# Redesigning a nanobody against a Pseudovibrio helix-turn-helix domain protein

Our target was a helix-turn-helix domain protein from Pseudovibrio: MEDNVPTPELEPEQTQPRAILDGWMTRAELAKELGVCVDTLGRWQTMRIGPPCVRTGRRVFYRRASVIEWLKQKEIRENRISNL

Our starting nanobody, numbered sequentially along its chain, was: QVQLVESGGGLVQAGGSLRLSCAASGRIRYILVMGWFRQAPGKEREFVAAINRFSGSTYYADSVKGRFTISRDNAKNTVYLQMNSLKPEDTAVYYCAAGYILGSYVYDESEYDYWGQGTQVTVSS

Folding the sequences together gives this model.
């Protein structure tokens, strides 16, 4: 089960903290958002095809902005209409 | 390069139901989130509901929880908003929106890159 993480960006008018901060995500959090397992992200990292990440000790973190840019670049590279 | 087309709006009596559809086309393969916002006359546009197309996670404004359901049809690149138990205060133009959005940032209108033209929903007493 996911940790009980607050949602500080819940209200649309609360944009200032998010406008100046890039959120960070653990591998588990990103795996959940992308609908893949944690091992898939590890494999993508090894193959150098995944979103950019930063290793700090034994933990891997992903910058939200970098993941978003990675998705946009995949959209451009694949040049295909995607299915939902 | 992304087009969102809403349909299903109309006039309905209070207590009734409507189902909105938003069909997406173009370069949409990696767009994670599609959702709905609404704007009533003289009011600011507000979040209604969103769905992560990959994880299936759904998000709702408190004012619509239990009455509205967002869902997705993978084969048609379409999201739906089932609106039940409609109230006059649900009267608004409903806009489909989409973006590369992670986590609870789905509530932030500024994160959505693409928008439809909107469909009118009117709930009469």

Every structure and binding outcome here was computed rather than measured.

## Step 1: p.Arg29Thr + p.Tyr30Ala

We begin in the binder's CDR1, where p.Arg29Thr + p.Tyr30Ala made the modelled interaction much weaker. Arg29 had formed a salt bridge with target Glu78, while Tyr30 had lain along the same helix, against Leu71, Lys74, Glu75 and Glu78. Thr29 found no lasting partner, Ala30 reached only Leu71 and Glu75, and the pose moved. Either shortened side chain could have been responsible.

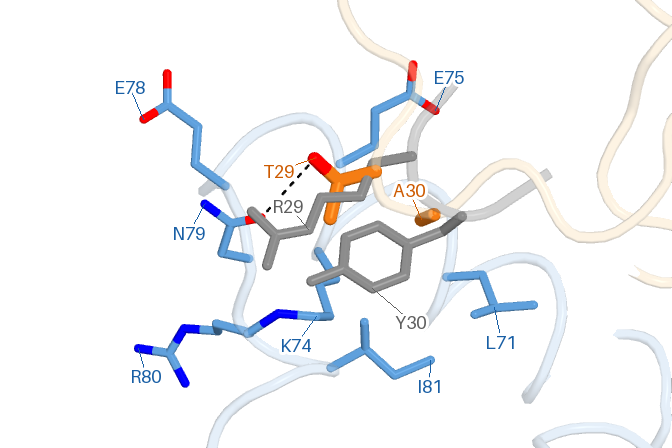
Here is p.Arg29Thr + p.Tyr30Ala near target Leu71, Lys74, Glu75 and Glu78, with old side chains gray, new ones orange and target residues blue. These views use one predicted model apiece and draw its polar contacts as dashes; only those that persist from model to model count as bonds in the text.

## Step 2: p.Tyr30Arg

With p.Tyr30Arg alone, the modelled interaction got weaker. Arginine touched only target Leu71, giving up tyrosine's hydrogen bonds to Glu75 and Glu78. Despite those nearby acids, a positive charge apparently could not make up for the lost fit.

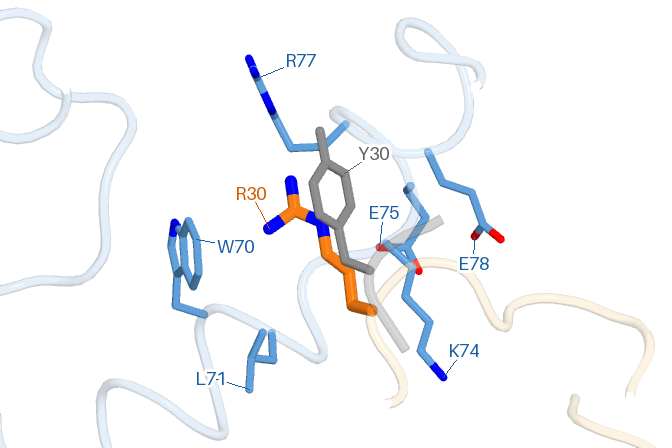
The change p.Tyr30Arg is shown with target Leu71, Lys74, Glu75 and Glu78.

## Step 3: p.Gly103Arg + p.Ser104Asp

Over in CDR3, p.Gly103Arg + p.Ser104Asp left the modelled interaction about the same. Arg103 kept glycine's backbone hydrogen bond to target Glu33 and reached Asp22, Trp24 and Met25, while position 104 stayed unengaged. Binder Asn52 lost a hydrogen bond to Glu33, perhaps offsetting those gains. We kept the starting design.

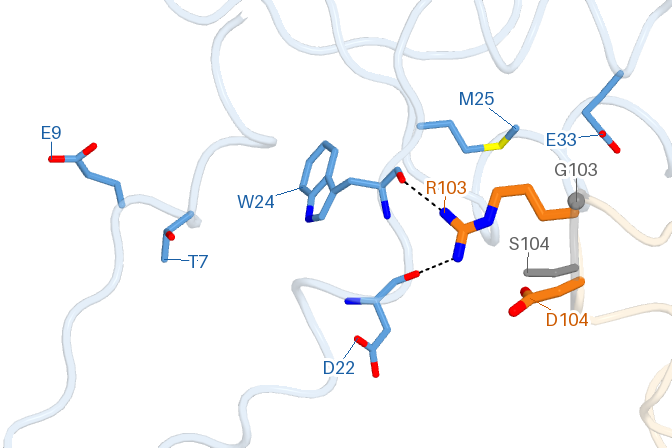
This view shows p.Gly103Arg + p.Ser104Asp beside target Asp22, Trp24, Met25 and Glu33.

## Step 4: p.Met34Leu + p.Arg53Lys

The conservative pair p.Met34Leu + p.Arg53Lys, in CDR1 and CDR2, made no real difference to the modelled interaction. Neither position held the target before or after, and neither change was retained.

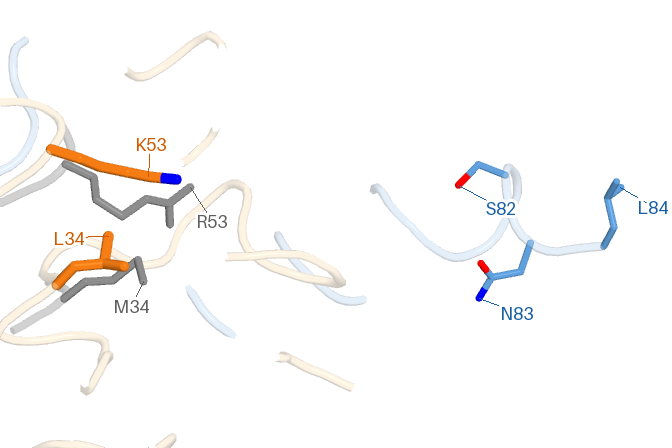
Target Ser82, Asn83 and Leu84 accompany p.Met34Leu + p.Arg53Lys.

## Step 5: p.Tyr30Glu

A far weaker modelled interaction followed p.Tyr30Glu. Notice that glutamate did form a salt bridge, with target Lys74. But it let go of Leu71 and Glu78, and binder Leu32 lost Leu71 too. Placing an acid near target Glu75 and Glu78 probably cost more than the bridge returned.

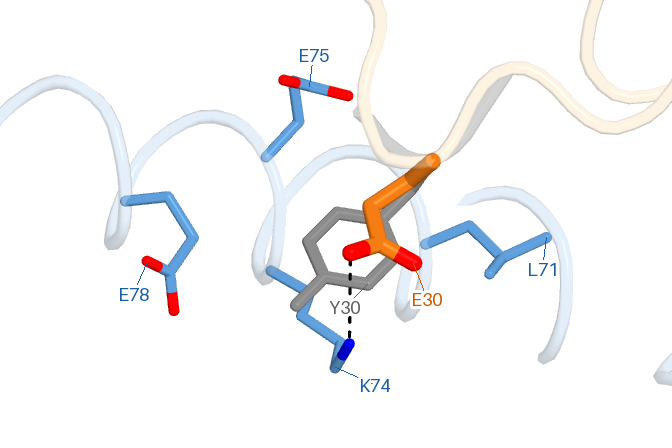
We see p.Tyr30Glu alongside target Leu71, Lys74, Glu75 and Glu78.

## Step 6: p.Leu32Phe + p.Asn52Ala

Under p.Leu32Phe + p.Asn52Ala, the modelled interaction weakened sharply. In CDR1, Leu32 had rested against target Leu71; in CDR2, Asn52 had hydrogen-bonded to Glu33. The variant could not be placed reliably, so crowding by phenylalanine and loss of the polar anchor both remained possible explanations.

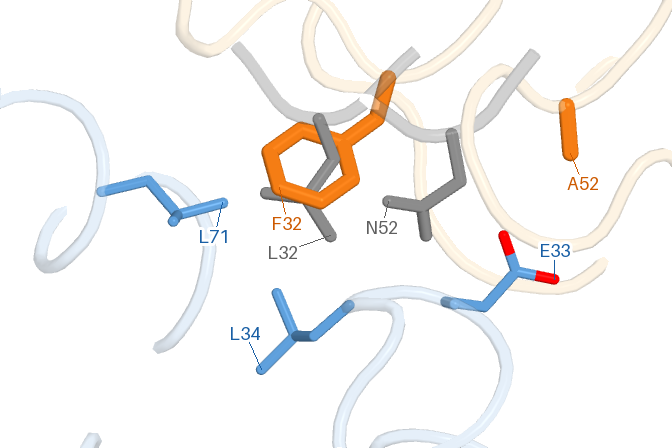
The pair p.Leu32Phe + p.Asn52Ala appears with target Glu33, Leu34 and Leu71.

## Step 7: p.Ser104Glu + p.Tyr107Thr

Back in CDR3, p.Ser104Glu + p.Tyr107Thr weakened the modelled interaction. The binder settled differently, yet neither position had a persistent partner in either design. The contacts did not explain this result.

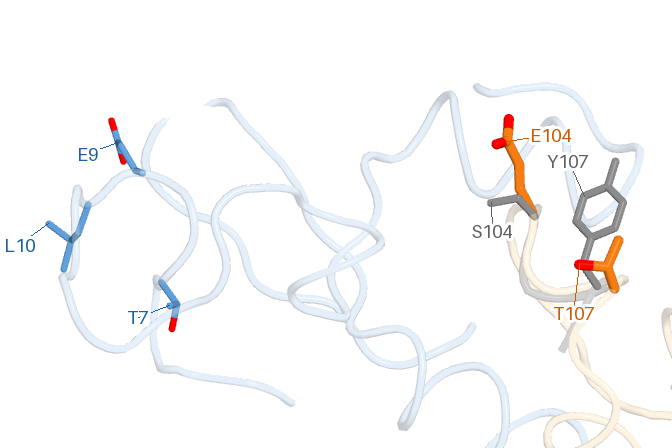
Here p.Ser104Glu + p.Tyr107Thr is drawn with target Thr7, Glu9 and Leu10.

## Step 8: p.Ser104Gln

The modelled interaction held level with p.Ser104Gln. Glutamine, though longer, engaged the target no more than serine had, and we left it behind.

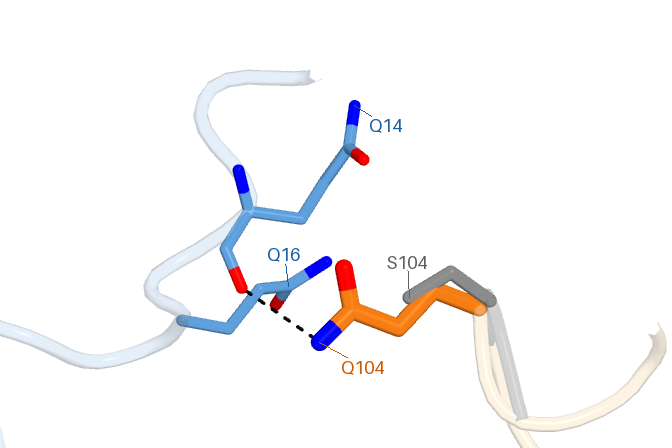
With the old binder overlaid on the new pose, p.Ser104Gln is shown near target Gln14 and Gln16.

## Step 9: p.Arg27Thr

Nor did p.Arg27Thr, in CDR1, appreciably alter the modelled interaction. Threonine leaned on target Glu75 and Asn79 just as arginine had, suggesting that charge mattered little here. The starting sequence remained the best design so far.

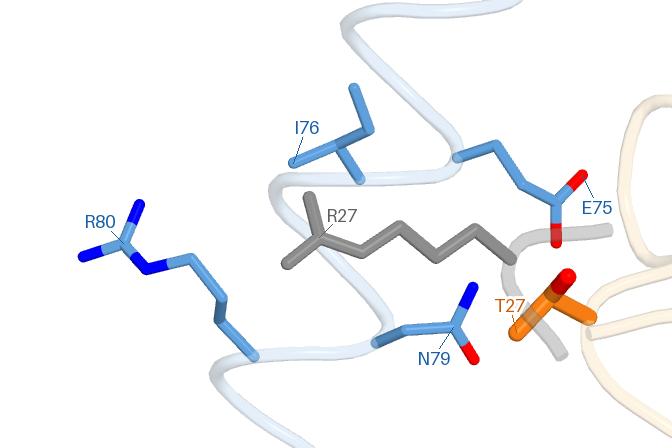
This close-up places p.Arg27Thr beside target Glu75 and Asn79.

## Step 10: p.Gly26Tyr + p.Tyr30Leu

With p.Gly26Tyr + p.Tyr30Leu, the modelled interaction got stronger. Tyr26 grazed target Asn79, where glycine had offered nothing. Leu30 made fewer contacts than tyrosine, but stayed against Lys74 and Glu75 and preserved the backbone hydrogen bond to Glu75.

Now consider the rest of CDR1. Binder Arg27 and Ile28 loosened their hold on target Glu75, but Arg27 and Arg29 gained hydrogen bonds to Asn79, and Arg29 to the backbone of Glu78. The loop seemed to sit better along the helix, although we could not credit either change separately. Both went into the best design so far.

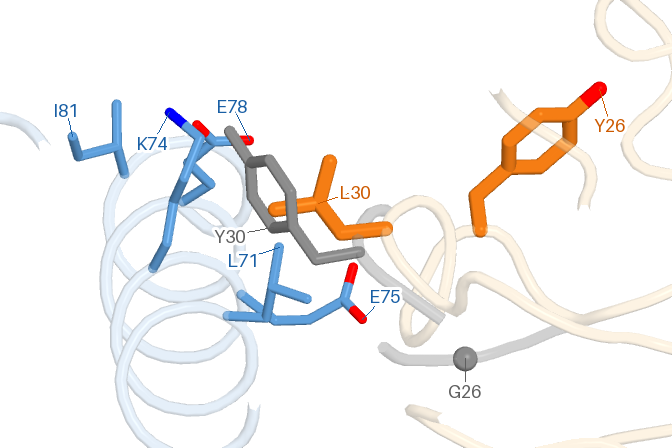
The pair p.Gly26Tyr + p.Tyr30Leu is shown with target Leu71, Lys74, Glu75 and Glu78.

## Step 11: p.Phe54Trp

Adding p.Phe54Trp in CDR2 strengthened the modelled interaction further. Phenylalanine had touched target Leu34; tryptophan spanned both Leu34 and Leu71, which binder Leu32 relinquished. Binder Tyr100 also recovered contact with Leu71, and Tyr26 met Leu84. The larger ring plausibly covered this hydrophobic patch better, and we carried it forward with Tyr26 and Leu30.

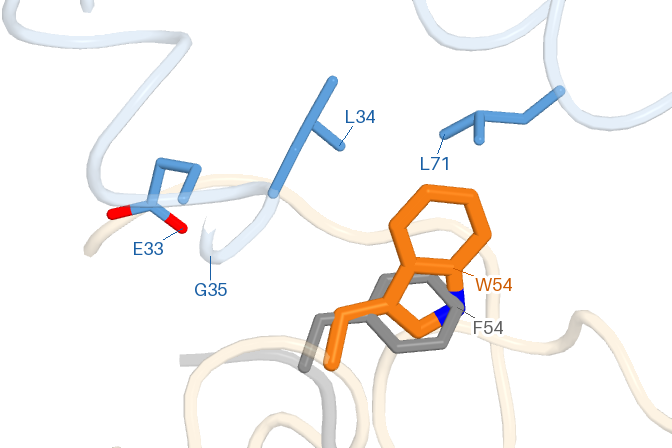
Target Glu33, Leu34, Gly35 and Leu71 are drawn around p.Phe54Trp.

## Step 12: p.Arg29Asp

Reversing a charge with p.Arg29Asp left the modelled interaction much weaker. Arginine had hydrogen-bonded to target Glu75, Glu78 and Asn79; aspartate held none of them. Binder Tyr26 and Arg27 also came away from Leu84. A short, negative side chain was probably a poor match for this acidic helix face.

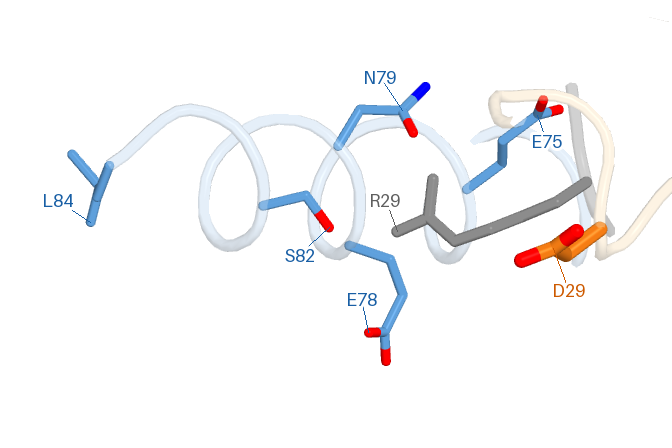
Here is p.Arg29Asp with target Glu75, Glu78, Asn79 and Leu84.

## Step 13: p.Tyr105Ala

Trimming CDR3 with p.Tyr105Ala had little effect on the modelled interaction. Tyrosine had pressed against target Arg64, which alanine merely brushed, while the backbone of binder Leu102 gained a hydrogen bond to it. The ring looked dispensable, but without a gain we kept it.

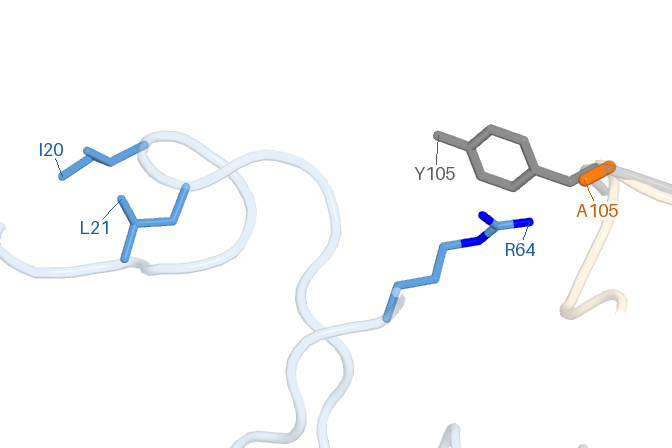
We see p.Tyr105Ala near target Ile20, Leu21 and Arg64.

## Step 14: p.Arg29Phe

The change p.Arg29Phe greatly weakened the modelled interaction. Phenylalanine only skimmed target Glu75 and lost arginine's hydrogen bonds. Binder Ile28 picked up Glu78 and Asn79, but Tyr26 and Arg27 again lost Leu84. So repulsion could not be the whole story at position 29; arginine's reach and polar tip probably mattered too.

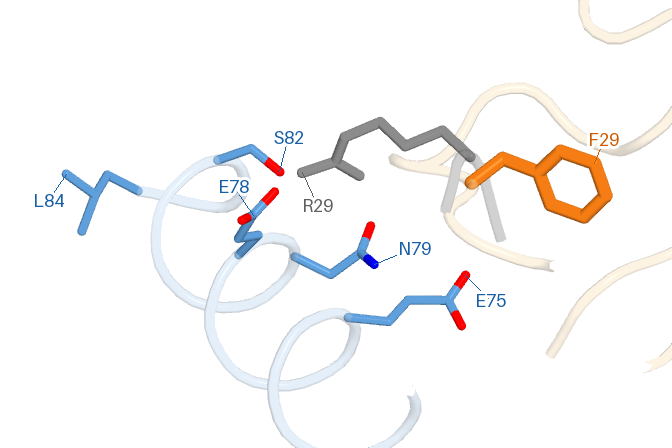
This view shows p.Arg29Phe with target Glu75, Glu78, Asn79 and Leu84.

## Step 15: p.Tyr105Asn

After p.Tyr105Asn, the modelled interaction was essentially unchanged. Like alanine, asparagine made only glancing contact with target Arg64, again suggesting that the ring contributed little. Tyr105 stayed.

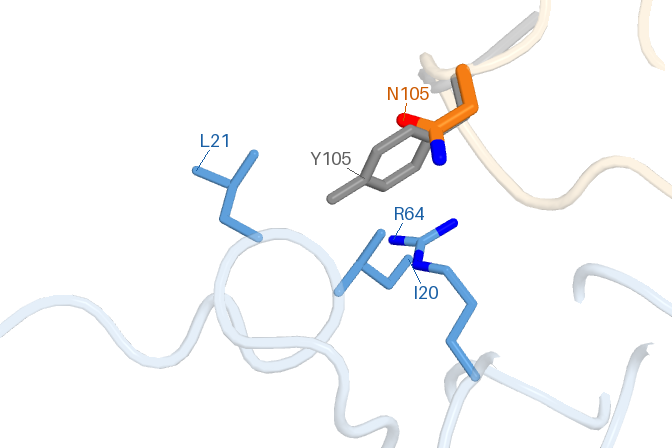
Target Ile20, Leu21 and Arg64 appear beside p.Tyr105Asn.

## Step 16: p.Ile28Asp + p.Tyr100Met

Together, p.Ile28Asp + p.Tyr100Met made the modelled interaction far weaker. In CDR1, Ile28 had lightly touched target Glu75. In CDR3, Tyr100 had lain across Leu71 and Lys72 and hydrogen-bonded to Glu75. No trustworthy pose emerged, so we could not separate adding an acid near Glu75 from removing the tyrosine.

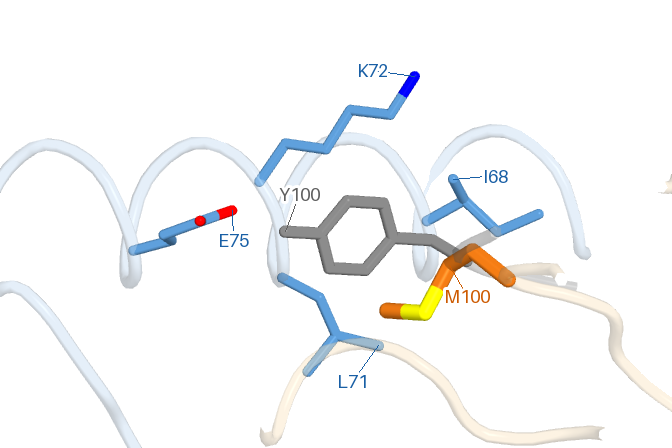
The change p.Tyr100Met is shown with target Ile68, Leu71, Lys72 and Glu75.

## Step 17: p.Arg27Leu + p.Arg29Tyr

The modelled interaction also became much weaker with p.Arg27Leu + p.Arg29Tyr. Leu27 lost the backbone hydrogen bond to target Asn79 and the contact with Leu84. Tyr29 lay against Glu78 without arginine's hydrogen bonds. This fitted the earlier losses at position 29, though Leu27 may have contributed.

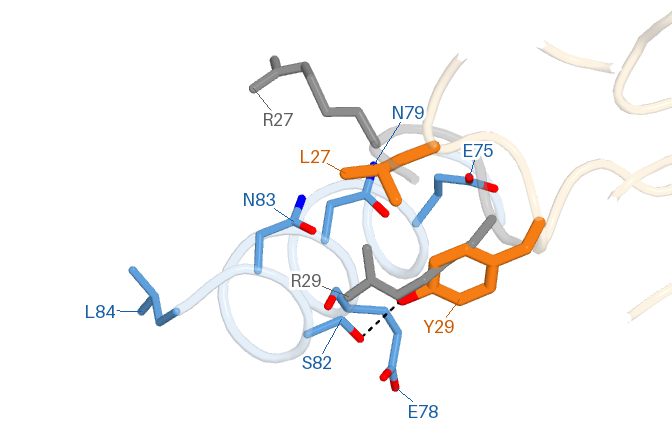
Here p.Arg27Leu + p.Arg29Tyr is drawn with target Glu75, Glu78, Asn79 and Leu84.

## Step 18: p.Tyr100Glu

On its own, p.Tyr100Glu sharply weakened the modelled interaction, and the binder's placement became uncertain. Glutamate might have paired with target Lys72, but it lacked a ring to cover Leu71 and a hydroxyl to donate to Glu75. Those losses, perhaps with repulsion from Glu75, were the likely cause.

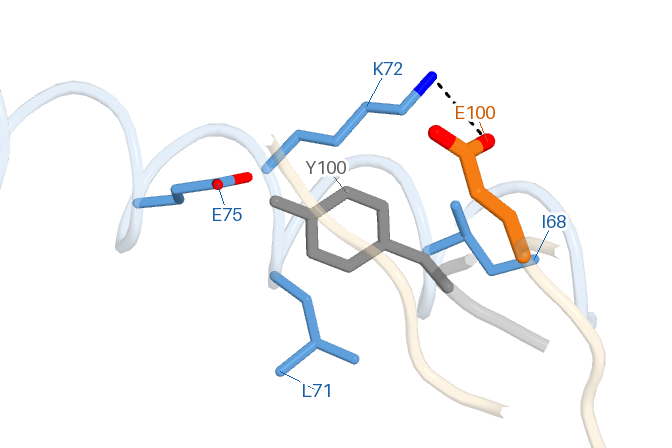
This close-up shows p.Tyr100Glu with target Ile68, Leu71, Lys72 and Glu75.

## Step 19: p.Tyr26Val

With p.Tyr26Val, the modelled interaction stayed much as it was. Valine touched target Leu84 as tyrosine had, and binder Arg29 regained its salt bridge with Glu78. A smaller hydrophobic side chain apparently sufficed, but Tyr26 was retained.

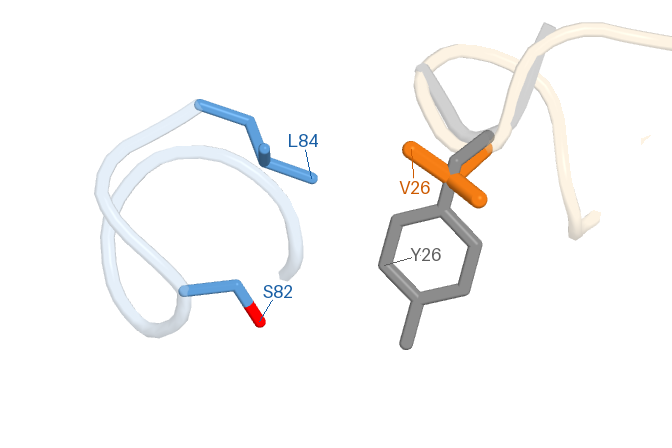
We see p.Tyr26Val beside target Ser82 and Leu84.

## The resulting design

The best design overall carried p.Gly26Tyr + p.Tyr30Leu + p.Phe54Trp. Its interface was predicted with confidence, and its modelled interaction was far stronger than the starting nanobody's.

Its sequence was: QVQLVESGGGLVQAGGSLRLSCAASYRIRLILVMGWFRQAPGKEREFVAAINRWSGSTYYADSVKGRFTISRDNAKNTVYLQMNSLKPEDTAVYYCAAGYILGSYVYDESEYDYWGQGTQVTVSS

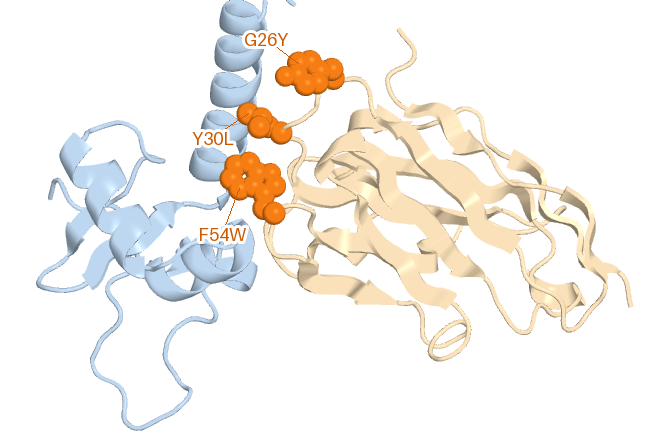
The whole final complex shows the target in pale blue, the binder in pale orange and the side chains changed by p.Gly26Tyr + p.Tyr30Leu + p.Phe54Trp as orange spheres.

## What this target wants from a binder

So what did the predictions favor? Above all, a close fit to the target helix running through Leu71, Glu75, Glu78 and Asn79. They favored binder Arg29, long and hydrogen-bonding, and binder Tyr100, with its ring over Leu71 and Lys72 and its hydroxyl available to Glu75. At binder position 54, they preferred a broad tryptophan spanning target Leu34 and Leu71. Position 30 suited a sizeable uncharged side chain, with leucine favored in combination with Tyr26. At position 26, tyrosine or valine served against target Leu84.

Around that core, binder Asn52 and Gly103 hydrogen-bonded to target Glu33, and binder Leu102 lay against Glu33, Arg64 and Val67. Binder Glu111 and Asp113 formed salt bridges with target Arg64 and Lys72. None of these binder residues was changed alone, so their individual worth remained unknown. Binder position 105 tolerated smaller residues.

The predictions argued against acids at binder positions 29, 30 and 100, aromatic replacements for Arg29, and arginine at position 30. And they argued against trusting any single new contact: even a fresh salt bridge accompanied a weaker modelled interaction when the surrounding fit was lost.